A lone phenylalanine sits on a loop of the target, a DUF1637 domain-containing protein from Peptoniphilaceae, in a site otherwise rich in lysines and acidic residues. The binder was an antibody Fv, with residues numbered sequentially along each chain. All structures and effects on binding described here were computed, and none was measured in an experiment.

Target: MIGYVGSMPGKVFKEKEFTLVKKVLASGEIIENHNHPGFTVLVTIVKGEIKVLLNDEEDRDFEPGKVLKFDGENFISIEAIKDSEFFVTLIKKNE

Starting Fv: VH: EVQLVESGGGLVQPKGSLKLSCAASGFTFSSDFMNWVRQAPGKGLEWVARILDEDDDGVTYYADSVKDRFTISRDDSQSMLYLQMNNLKTEDTAMYYCVRTNKTYWGQGTSVTVSS VL: DIQMTQSPASLSASVGETVTITCRASGNVYRFVAWFQQKQGKSPQLLVYNSNRLNDGVPSRFSGSGSGTQYSLKINSLQPEDFGSYYCQHTSYSPYTFGGGTKLEIK

A model of the two together, with the target as the first chain:
């Protein structure tokens, strides 16, 4: 089969080189502070608006059409400002 | 609408074992980090353990006071959180709360008494 | 491990007064601090998360502040239902320790 389509919340794809997760949060819900050691992390907003806190960085708001990239050693927390849907892509670092 | 209902507490002798359960409803359990927090009689709150969601491979963390004696686990298909407590000590006597991380929600607690 | 030093341990105040409870972290917790209220015989309830964000349904007379190692919960114009115990907790990284608590009593 060429081209796999995934749309359900949770681990959409789990591959050797990367994992893609779809998150769905209702307004006001949070993902508490955590990290992903050994990964480069991309957060891609497809619906709604989220507020992100990374370690010492100021709060930043993200809306559809934006993507956040960060080193997974850093700690992140996420709050949904509106009902939101976003993808988290975890890319294994070499070595 | 969110409900966390702990069970499995009781009276147990030192060095004994006990397994606590927490039944969750009203939210997508598999997507939340879950915790156990305890409170000894007349004392403050003490974090015991955390388990991350399936997306984070269910990674677990423990307080030093319970490490290697307690095991946190989850069954996402049944929306259940567990705490297996082994080699219990009198200082483990407390009310044990099941705690949802997202918008932090606490169950009613289940009481554990470790006494000879 | 980060320790949370909460002060004062107890506090007496009258209805209508303003009080402040503080927590000092032994290292930077990057504003990952929550505040909880616990009434006698009840489970704790979330008041404030991420240092200064008010949980839904919590009255605006409650406010949180702080960064780095210093954090505070302020309660303006105390009401009868505000008396009880208060706890801070950091959630920056394991272990996720609580402060020792503050018992707020009516004067």
């Amino acid at each position: 089969m060429i081209g796999y389509v995934g749309s359900m919340p949770g681990k959409v794809f789990k591959e050797k080189e990367f994992t893609l997760v779809k998150k769905v949060l209702a307004s006001g819900e949070i993902i508490e502070n955590h990290n992903h050691p050994g990964f480069t992390v991309l957060v891609t907003i497809v619906k709604g608006e989220i507020k992100v806190l990374l370690n010492d960085e100021e709060d930043r708001d993200f809306e559809p059409g934006k993507v956040l990239k960060f080193d997974g050693e850093n700690f992140i927390s996420i709050e949904a400002i509106k009902d939101s849907e976003f993808f988290v892509t975890l890319i294994k670092k070499n070595e | 609408e969110v409900q966390l209902v702990e069970s499995g507490g009781g009276l147990v002798q030192p060095k004994g074992s006990l397994k606590l359960s927490c039944a969750a409803s009203g939210f997508t359990f598999s997507s939340d980090f879950m915790n156990w927090v305890r409170q000894a009689p007349g004392k403050g709150l003490e974090w015991v353990a955390r388990i991350l969601d399936e997306d984070d491979d269910g990674v677990t963390y423990y307080a030093d006071s319970v490490k290697d004696r307690f095991t946190i686990s989850r069954d996402d298909s049944q929306s259940m959180l567990y705490l297996q407590m082994n080699n219990l000590k009198t200082e483990d006597t407390a009310m044990y709360y099941c705690v949802r991380t997202n918008k932090t929600y606490w169950g009613q607690g289940t009481s554990v008494t470790v006494s000879s | 491990d980060i320790q949370m030093t909460q002060s004062p341990a107890s506090l007496s105040a009258s209805v209508g007064e303003t009080v402040t409870i503080t927590c000092r972290a032994s290292g930077n917790v990057y504003r990952f601090v929550a505040w909880f209220q616990q009434k006698q015989g009840k489970s704790p309830q979330l008041l404030v998360y991420n240092s200064n964000r008010l949980n839904d349904g919590v009255p605006s007379r409650f406010s949180g502040s702080g960064s780095g190692t210093q954090y505070s919960l302020k309660i303006n114009s105390l009401q009868p239902e505000d008396f009880g115990s208060y706890y801070c907790q950091h959630t920056s990284y394991s272990p996720y320790t609580f402060g020792g608590g503050t018992k707020l009593e009516i004067k």

Each mutant was built on and compared with the parent sequence, meaning the best design up to that point.

## Mutant 1: light-chain F32W

Light-chain F32, in CDR-L1, rested against target N33, L53 and S77. With tryptophan there, the mutant scored below the parent sequence. No reliable binding pose emerged, so it is only a guess that the indole was too bulky.

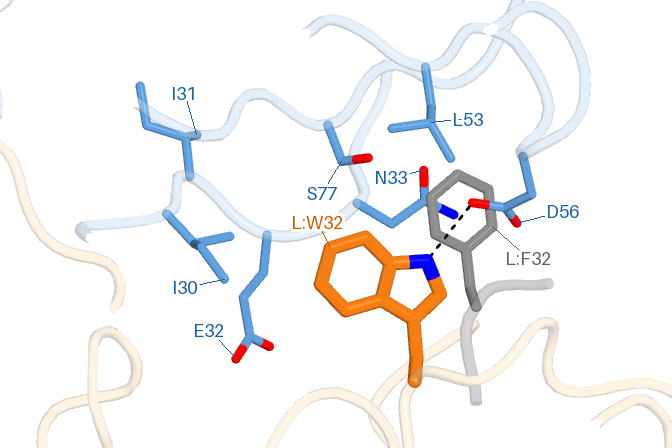
Light-chain F32W near target N33, L53 and S77, with the old side chain gray, the new one orange and target residues blue. Dashes in these pictures mark polar contacts in a single prediction; the description keeps to bonds found in a majority of the models.

## Mutant 2: heavy-chain F33L and light-chain F32I

These edits made two aromatic residues aliphatic: heavy-chain F33 in CDR-H1, which lay against target H34, and light-chain F32, beside target N33, L53 and S77. The pair underperformed in silico, and its placement on the target was uncertain. Flat rings may suit these surfaces better, but neither edit can be blamed alone.

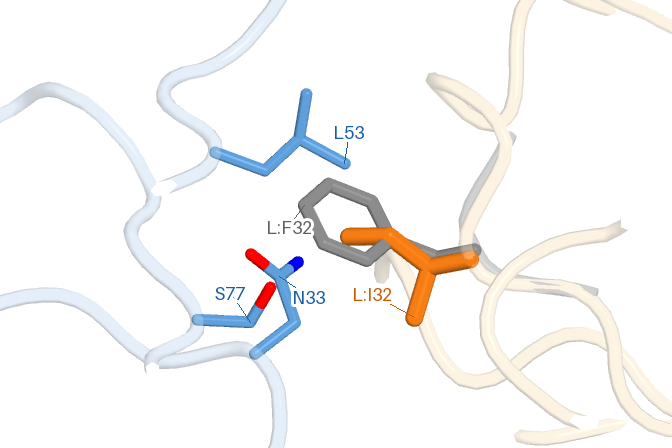
Light-chain F32I overlaid on the earlier pose, beside target N33, L53 and S77.

## Mutant 3: light-chain F32Y

Light-chain F32Y added a hydroxyl to the ring touching target N33, L53 and S77. It was predicted to strengthen binding and became part of the parent sequence.

The tyrosine packed against target N33, L53 and F75, and hydrogen-bonded to N33 and the backbones of L53 and F75. It probably helped by keeping a phenyl-sized ring while anchoring its tip to polar groups. That apparently outweighed losing the salt bridge from light-chain R53 to target D59 and the contact between light-chain T91 and target E32.

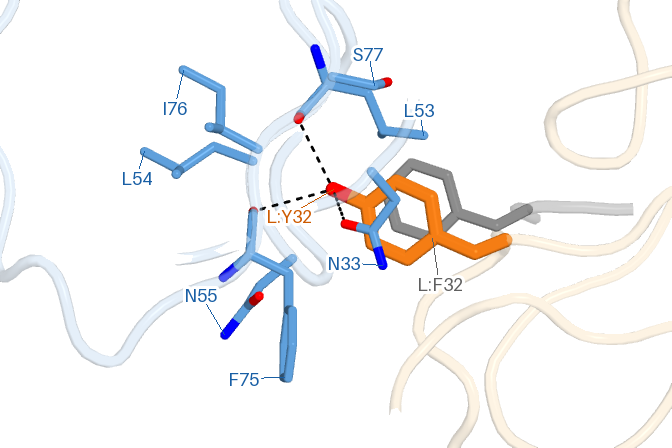
Light-chain F32Y among target N33, L53, F75 and S77.

## Mutant 4: heavy-chain T101G

Heavy-chain T101G removed a CDR-H3 side chain that leaned on target E32. The mutant outperformed the parent sequence in silico, and the edit was kept.

Glycine only grazed target E32, but other contacts appeared. Heavy-chain F33 met target I31, heavy-chain D55 met target G10, and heavy-chain R50 hydrogen-bonded to the backbone of target N33. Less bulk or more backbone freedom may have let the heavy chain settle more closely.

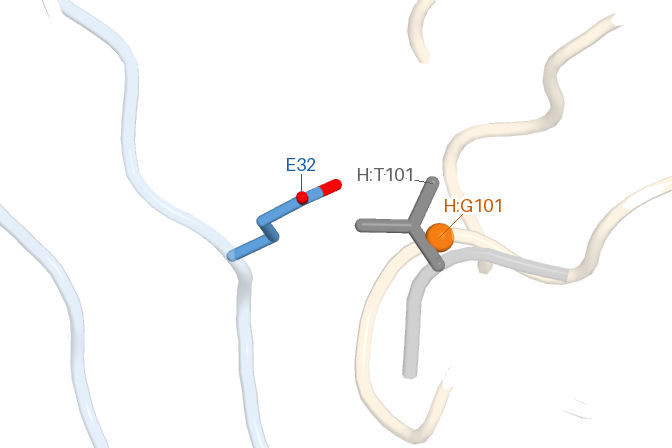
Heavy-chain T101G next to target E32.

## Mutant 5: heavy-chain D56G

In CDR-H2, heavy-chain D56 now formed a hydrogen bond with target H36. Replacing it with glycine was predicted to weaken binding.

Glycine made no lasting contact, and neighboring heavy-chain D55 lost its packing against target G10 and K23, although light-chain Y32 picked up target I76. The aspartate may have helped position the loop as well as supplying its own bond.

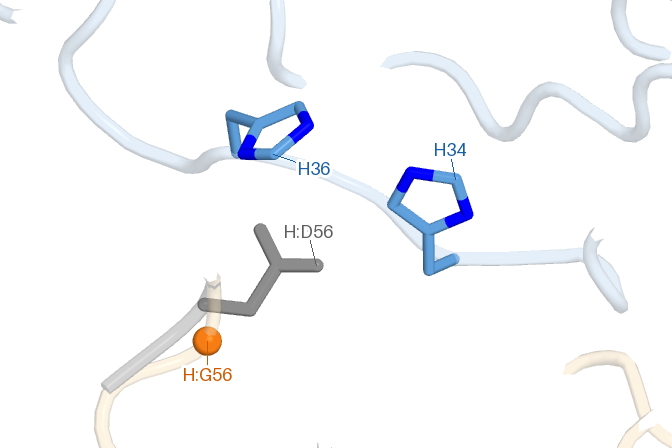
Heavy-chain D56G with target H34 and H36.

## Mutant 6: heavy-chain D56R

Heavy-chain D56R put a long, positive side chain in place of the same partner of target H36. It scored far below the parent sequence. With no trustworthy pose to inspect, one can only suggest that arginine's size or charge was a poor match for an acidic loop facing target lysines.

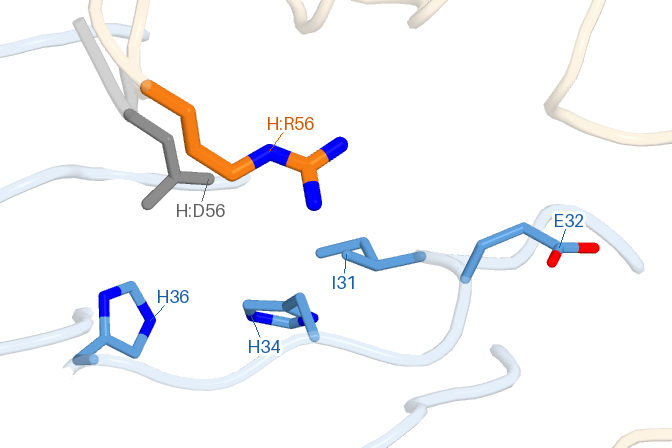
Heavy-chain D56R with target I31, E32, H34 and H36.

## Mutant 7: light-chain R31D

Light-chain R31, in CDR-L1, touched target L53, hydrogen-bonded to the backbone of target E57 and formed a salt bridge with target D59. Reversing its charge with aspartate was predicted to destabilize the complex.

The aspartate found no steady partner. Light-chain Y32 also lost a bond to the backbone of target N55, and heavy-chain D55 left target G10. A short, negative side chain probably could neither reach nor complement this acidic target loop.

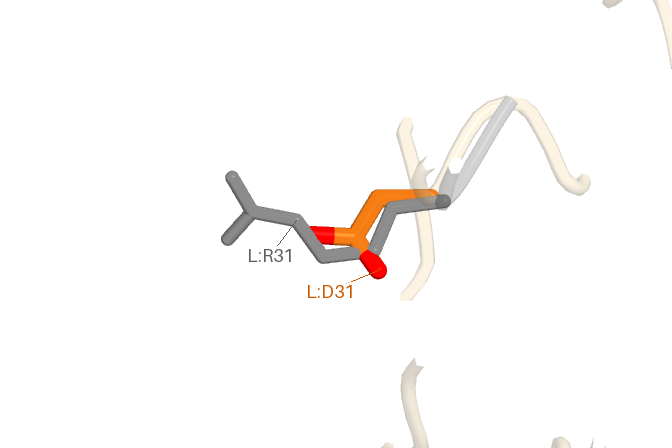
Light-chain R31D, with the earlier binder overlaid on the new pose.

## Mutant 8: heavy-chain K103M

Heavy-chain K103, in CDR-H3, lay against target I30. Methionine, similar in shape but uncharged, underperformed by a wide margin in silico. The mutant could not be placed with confidence, though the result suggests that lysine offered more than a hydrophobic stalk.

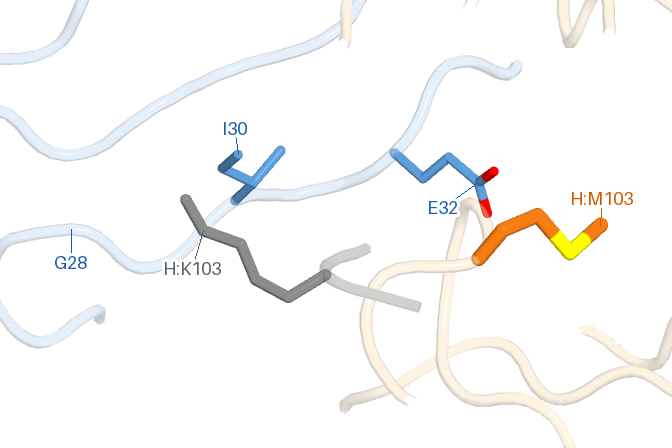
Heavy-chain K103M overlaid on the earlier pose, near target G28, I30 and E32.

## Mutant 9: heavy-chain D32Y and T104G

Heavy-chain D32Y in CDR-H1 and heavy-chain T104G in CDR-H3 replaced two residues with no persistent target contact. The mutant scored far above the parent sequence, and both edits were carried forward.

The tyrosine merely brushed target E29, and the glycine still had no steady partner. Nearby, however, heavy-chain N102 gained packing and a backbone hydrogen bond with target E32, while heavy-chain K103 bonded to the backbone of target G28. Lost were the salt bridge from heavy-chain R50 to target E32 and the contacts of heavy-chain F33 and D55 with target I31 and G10, respectively.

The benefit was probably indirect. Glycine may have let CDR-H3 reseat, and removing an aspartate may have eased repulsion from target E29, but neither edit was tested alone.

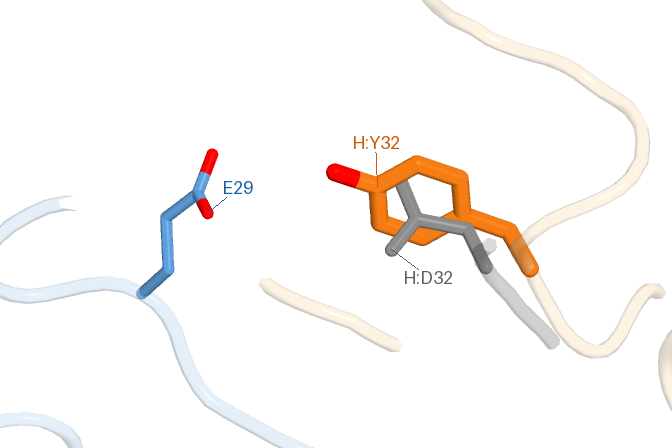
Heavy-chain D32Y beside target E29.

## Mutant 10: heavy-chain K103R

Heavy-chain K103R kept the positive charge on the residue now bonded to the backbone of target G28. It was predicted to weaken binding greatly.

Arginine retained that bond. Heavy-chain Y32 and light-chain Y49 even gained hydrogen bonds to target E29 and E79, respectively, and heavy-chain R50 regained its salt bridge with target E32. These contacts do not explain the drop.

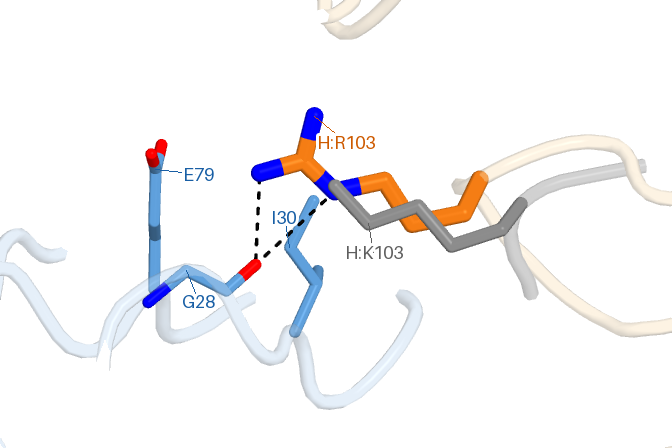
Heavy-chain K103R with target G28, I30 and E79.

## Mutant 11: heavy-chain D57W

Heavy-chain D57, in CDR-H2, formed salt bridges with target K11 and K14. Changing it to tryptophan was predicted to destabilize the complex severely.

The indole lay against target K11, T19 and L90, and hydrogen bonds appeared elsewhere, but both salt bridges were gone. Extra packing seemingly could not replace a compact acid beside these lysines.

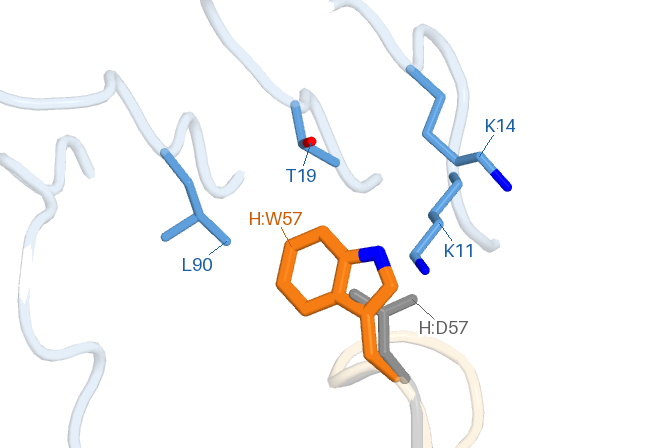
Heavy-chain D57W among target K11, K14, T19 and L90.

## Mutant 12: heavy-chain D55Y

In the same loop, heavy-chain D55 touched target V21 and paired with the charge of target K23. The tyrosine mutant scored far below the parent sequence. Its ring contacted target G10, V21 and K23, so the likely cost was trading a salt bridge for neutral packing.

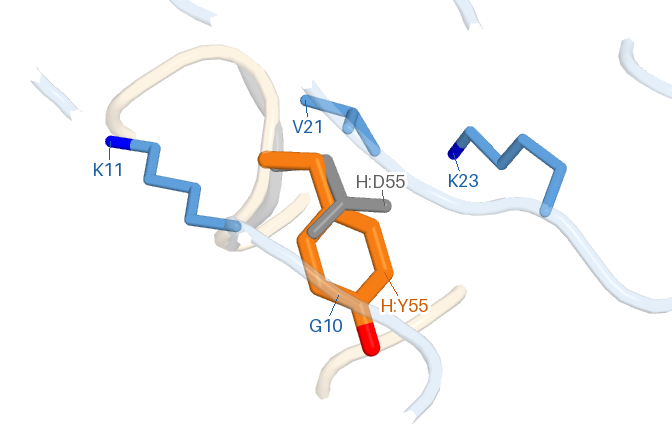
Heavy-chain D55Y with target G10, K11, V21 and K23.

## Mutant 13: light-chain R31H

By this stage, light-chain R31 touched target L53, bonded to the backbones of target N55 and E57, and formed a salt bridge with target E58. Histidine in its place underperformed heavily in silico.

It held no steady contact, and the pose shifted. Light-chain Y32 gained contacts with target S77 but lost its bond to the backbone of target F75, while light-chain N28 and heavy-chain R50 also lost hydrogen bonds. Together with the aspartate result, this suggests that arginine's reach and charge helped hold CDR-L1 in place.

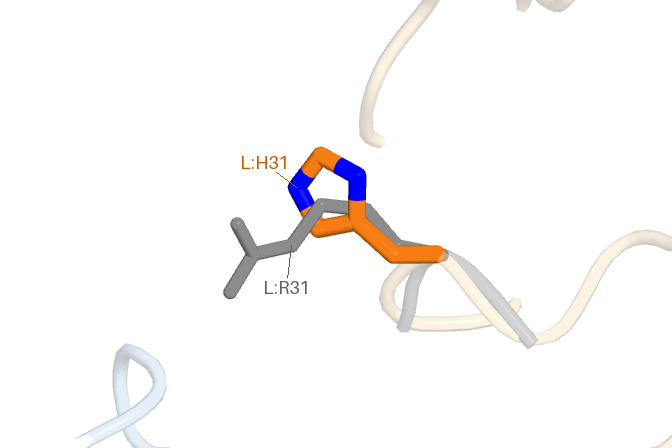
Light-chain R31H, with the earlier binder superimposed on the new pose.

## Mutant 14: heavy-chain K103M

Heavy-chain K103M was tried in the updated parent sequence, where the lysine bonded to the backbone of target G28. The edit was predicted to weaken binding sharply.

Methionine lost that bond and only skimmed target E32. Heavy-chain N102 lost its hold on target I30 and its packing against target E32, although the heavy-chain R50 salt bridge returned. Since arginine also fared poorly, the loop may depend on lysine's particular combination of shape and charge.

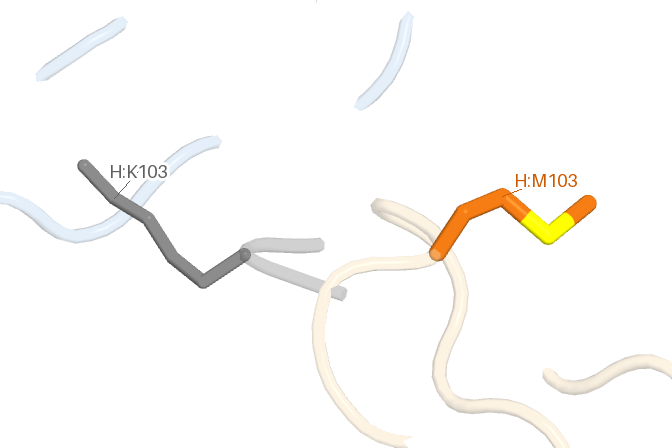
Heavy-chain K103M, with the earlier binder laid over the new pose.

## Mutant 15: heavy-chain D57Q

Heavy-chain D57Q swapped the acid bridging target K11 and K14 for a longer, neutral amide. The mutant scored far below the parent sequence. Glutamine hardly reached either lysine, and added contacts from heavy-chain Y32, F33 and R50 did not compensate. Lost charge, added length or both could be responsible.

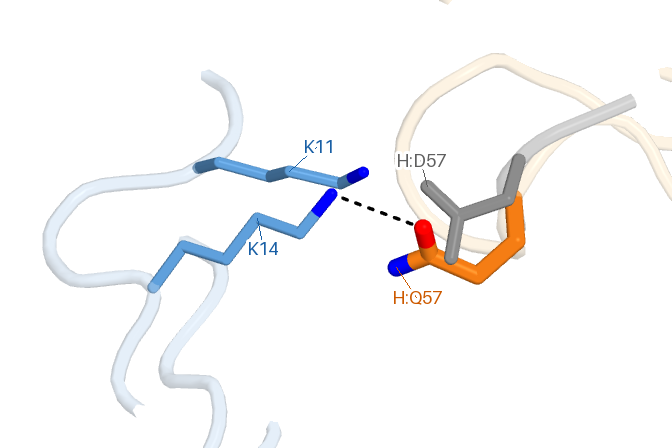
Heavy-chain D57Q near target K11 and K14.

## Mutant 16: heavy-chain D57E

Heavy-chain D57E lengthened the partner of target K11 and K14 by one methylene while preserving its charge. It greatly underperformed in silico.

Both salt bridges survived and some polar contacts were added elsewhere, but heavy-chain N102 lost its backbone hydrogen bond to target E32. The contacts do not fully explain so large a drop. Charge alone was apparently insufficient, and aspartate's shorter reach may have set the spacing.

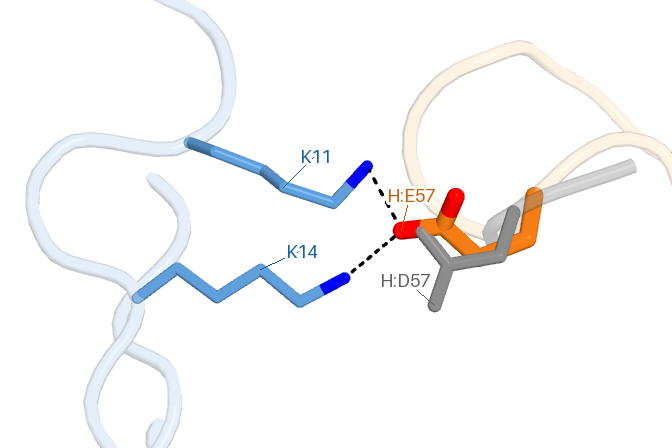
Heavy-chain D57E near target K11 and K14.

## Mutant 17: heavy-chain N102H

Heavy-chain N102, in CDR-H3, packed against target I30 and E32, bonding to the backbone of the first and through its own backbone to the second. Histidine there was predicted to destabilize the complex.

It reproduced those contacts, but heavy-chain K103 lost its bond to target G28. The larger ring may have nudged its neighbor out of position.

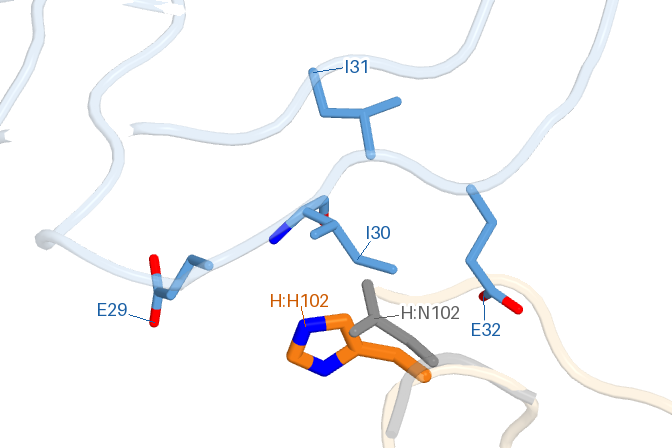
Heavy-chain N102H along target E29, I30, I31 and E32.

## The resulting design

The best design was mutant 9, carrying light-chain F32Y and heavy-chain D32Y, T101G and T104G. It scored far above the starting Fv, and its interface was predicted with confidence.

Final Fv: VH: EVQLVESGGGLVQPKGSLKLSCAASGFTFSSYFMNWVRQAPGKGLEWVARILDEDDDGVTYYADSVKDRFTISRDDSQSMLYLQMNNLKTEDTAMYYCVRGNKGYWGQGTSVTVSS VL: DIQMTQSPASLSASVGETVTITCRASGNVYRYVAWFQQKQGKSPQLLVYNSNRLNDGVPSRFSGSGSGTQYSLKINSLQPEDFGSYYCQHTSYSPYTFGGGTKLEIK

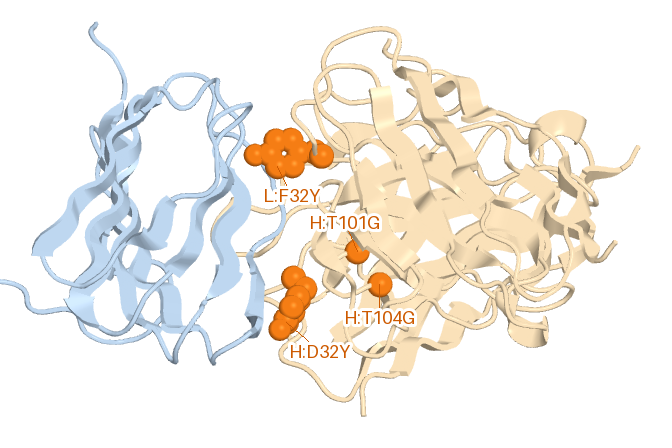
The final complex, with the target pale blue, the binder pale orange and side chains that differ from the start as orange spheres.

## What this target wants

On the light-chain side, the predictions favored Y32, whose ring and hydroxyl engaged target N33, L53 and F75, over phenylalanine or the larger tryptophan. They also favored the long, positive light-chain R31 against the acidic target loop around E57 and E58.

In CDR-H2, they favored short acids, with heavy-chain D55 facing target K23 and heavy-chain D57 facing target K11 and K14. Heavy-chain D56 was preferred to glycine or arginine, although it had no steady contact in the final model.

In CDR-H3, they favored heavy-chain N102 and K103 for hydrogen bonding along target G28 to E32, with glycine at heavy-chain position 101. Heavy-chain Y32 and G104 were supported only as a pair.

The predictions argued against trading charged residues for hydrophobic packing, and against assuming that conservative edits are safe. Heavy-chain K103R and D57E each kept their charge and their target partners, yet both scored far below the parent sequence.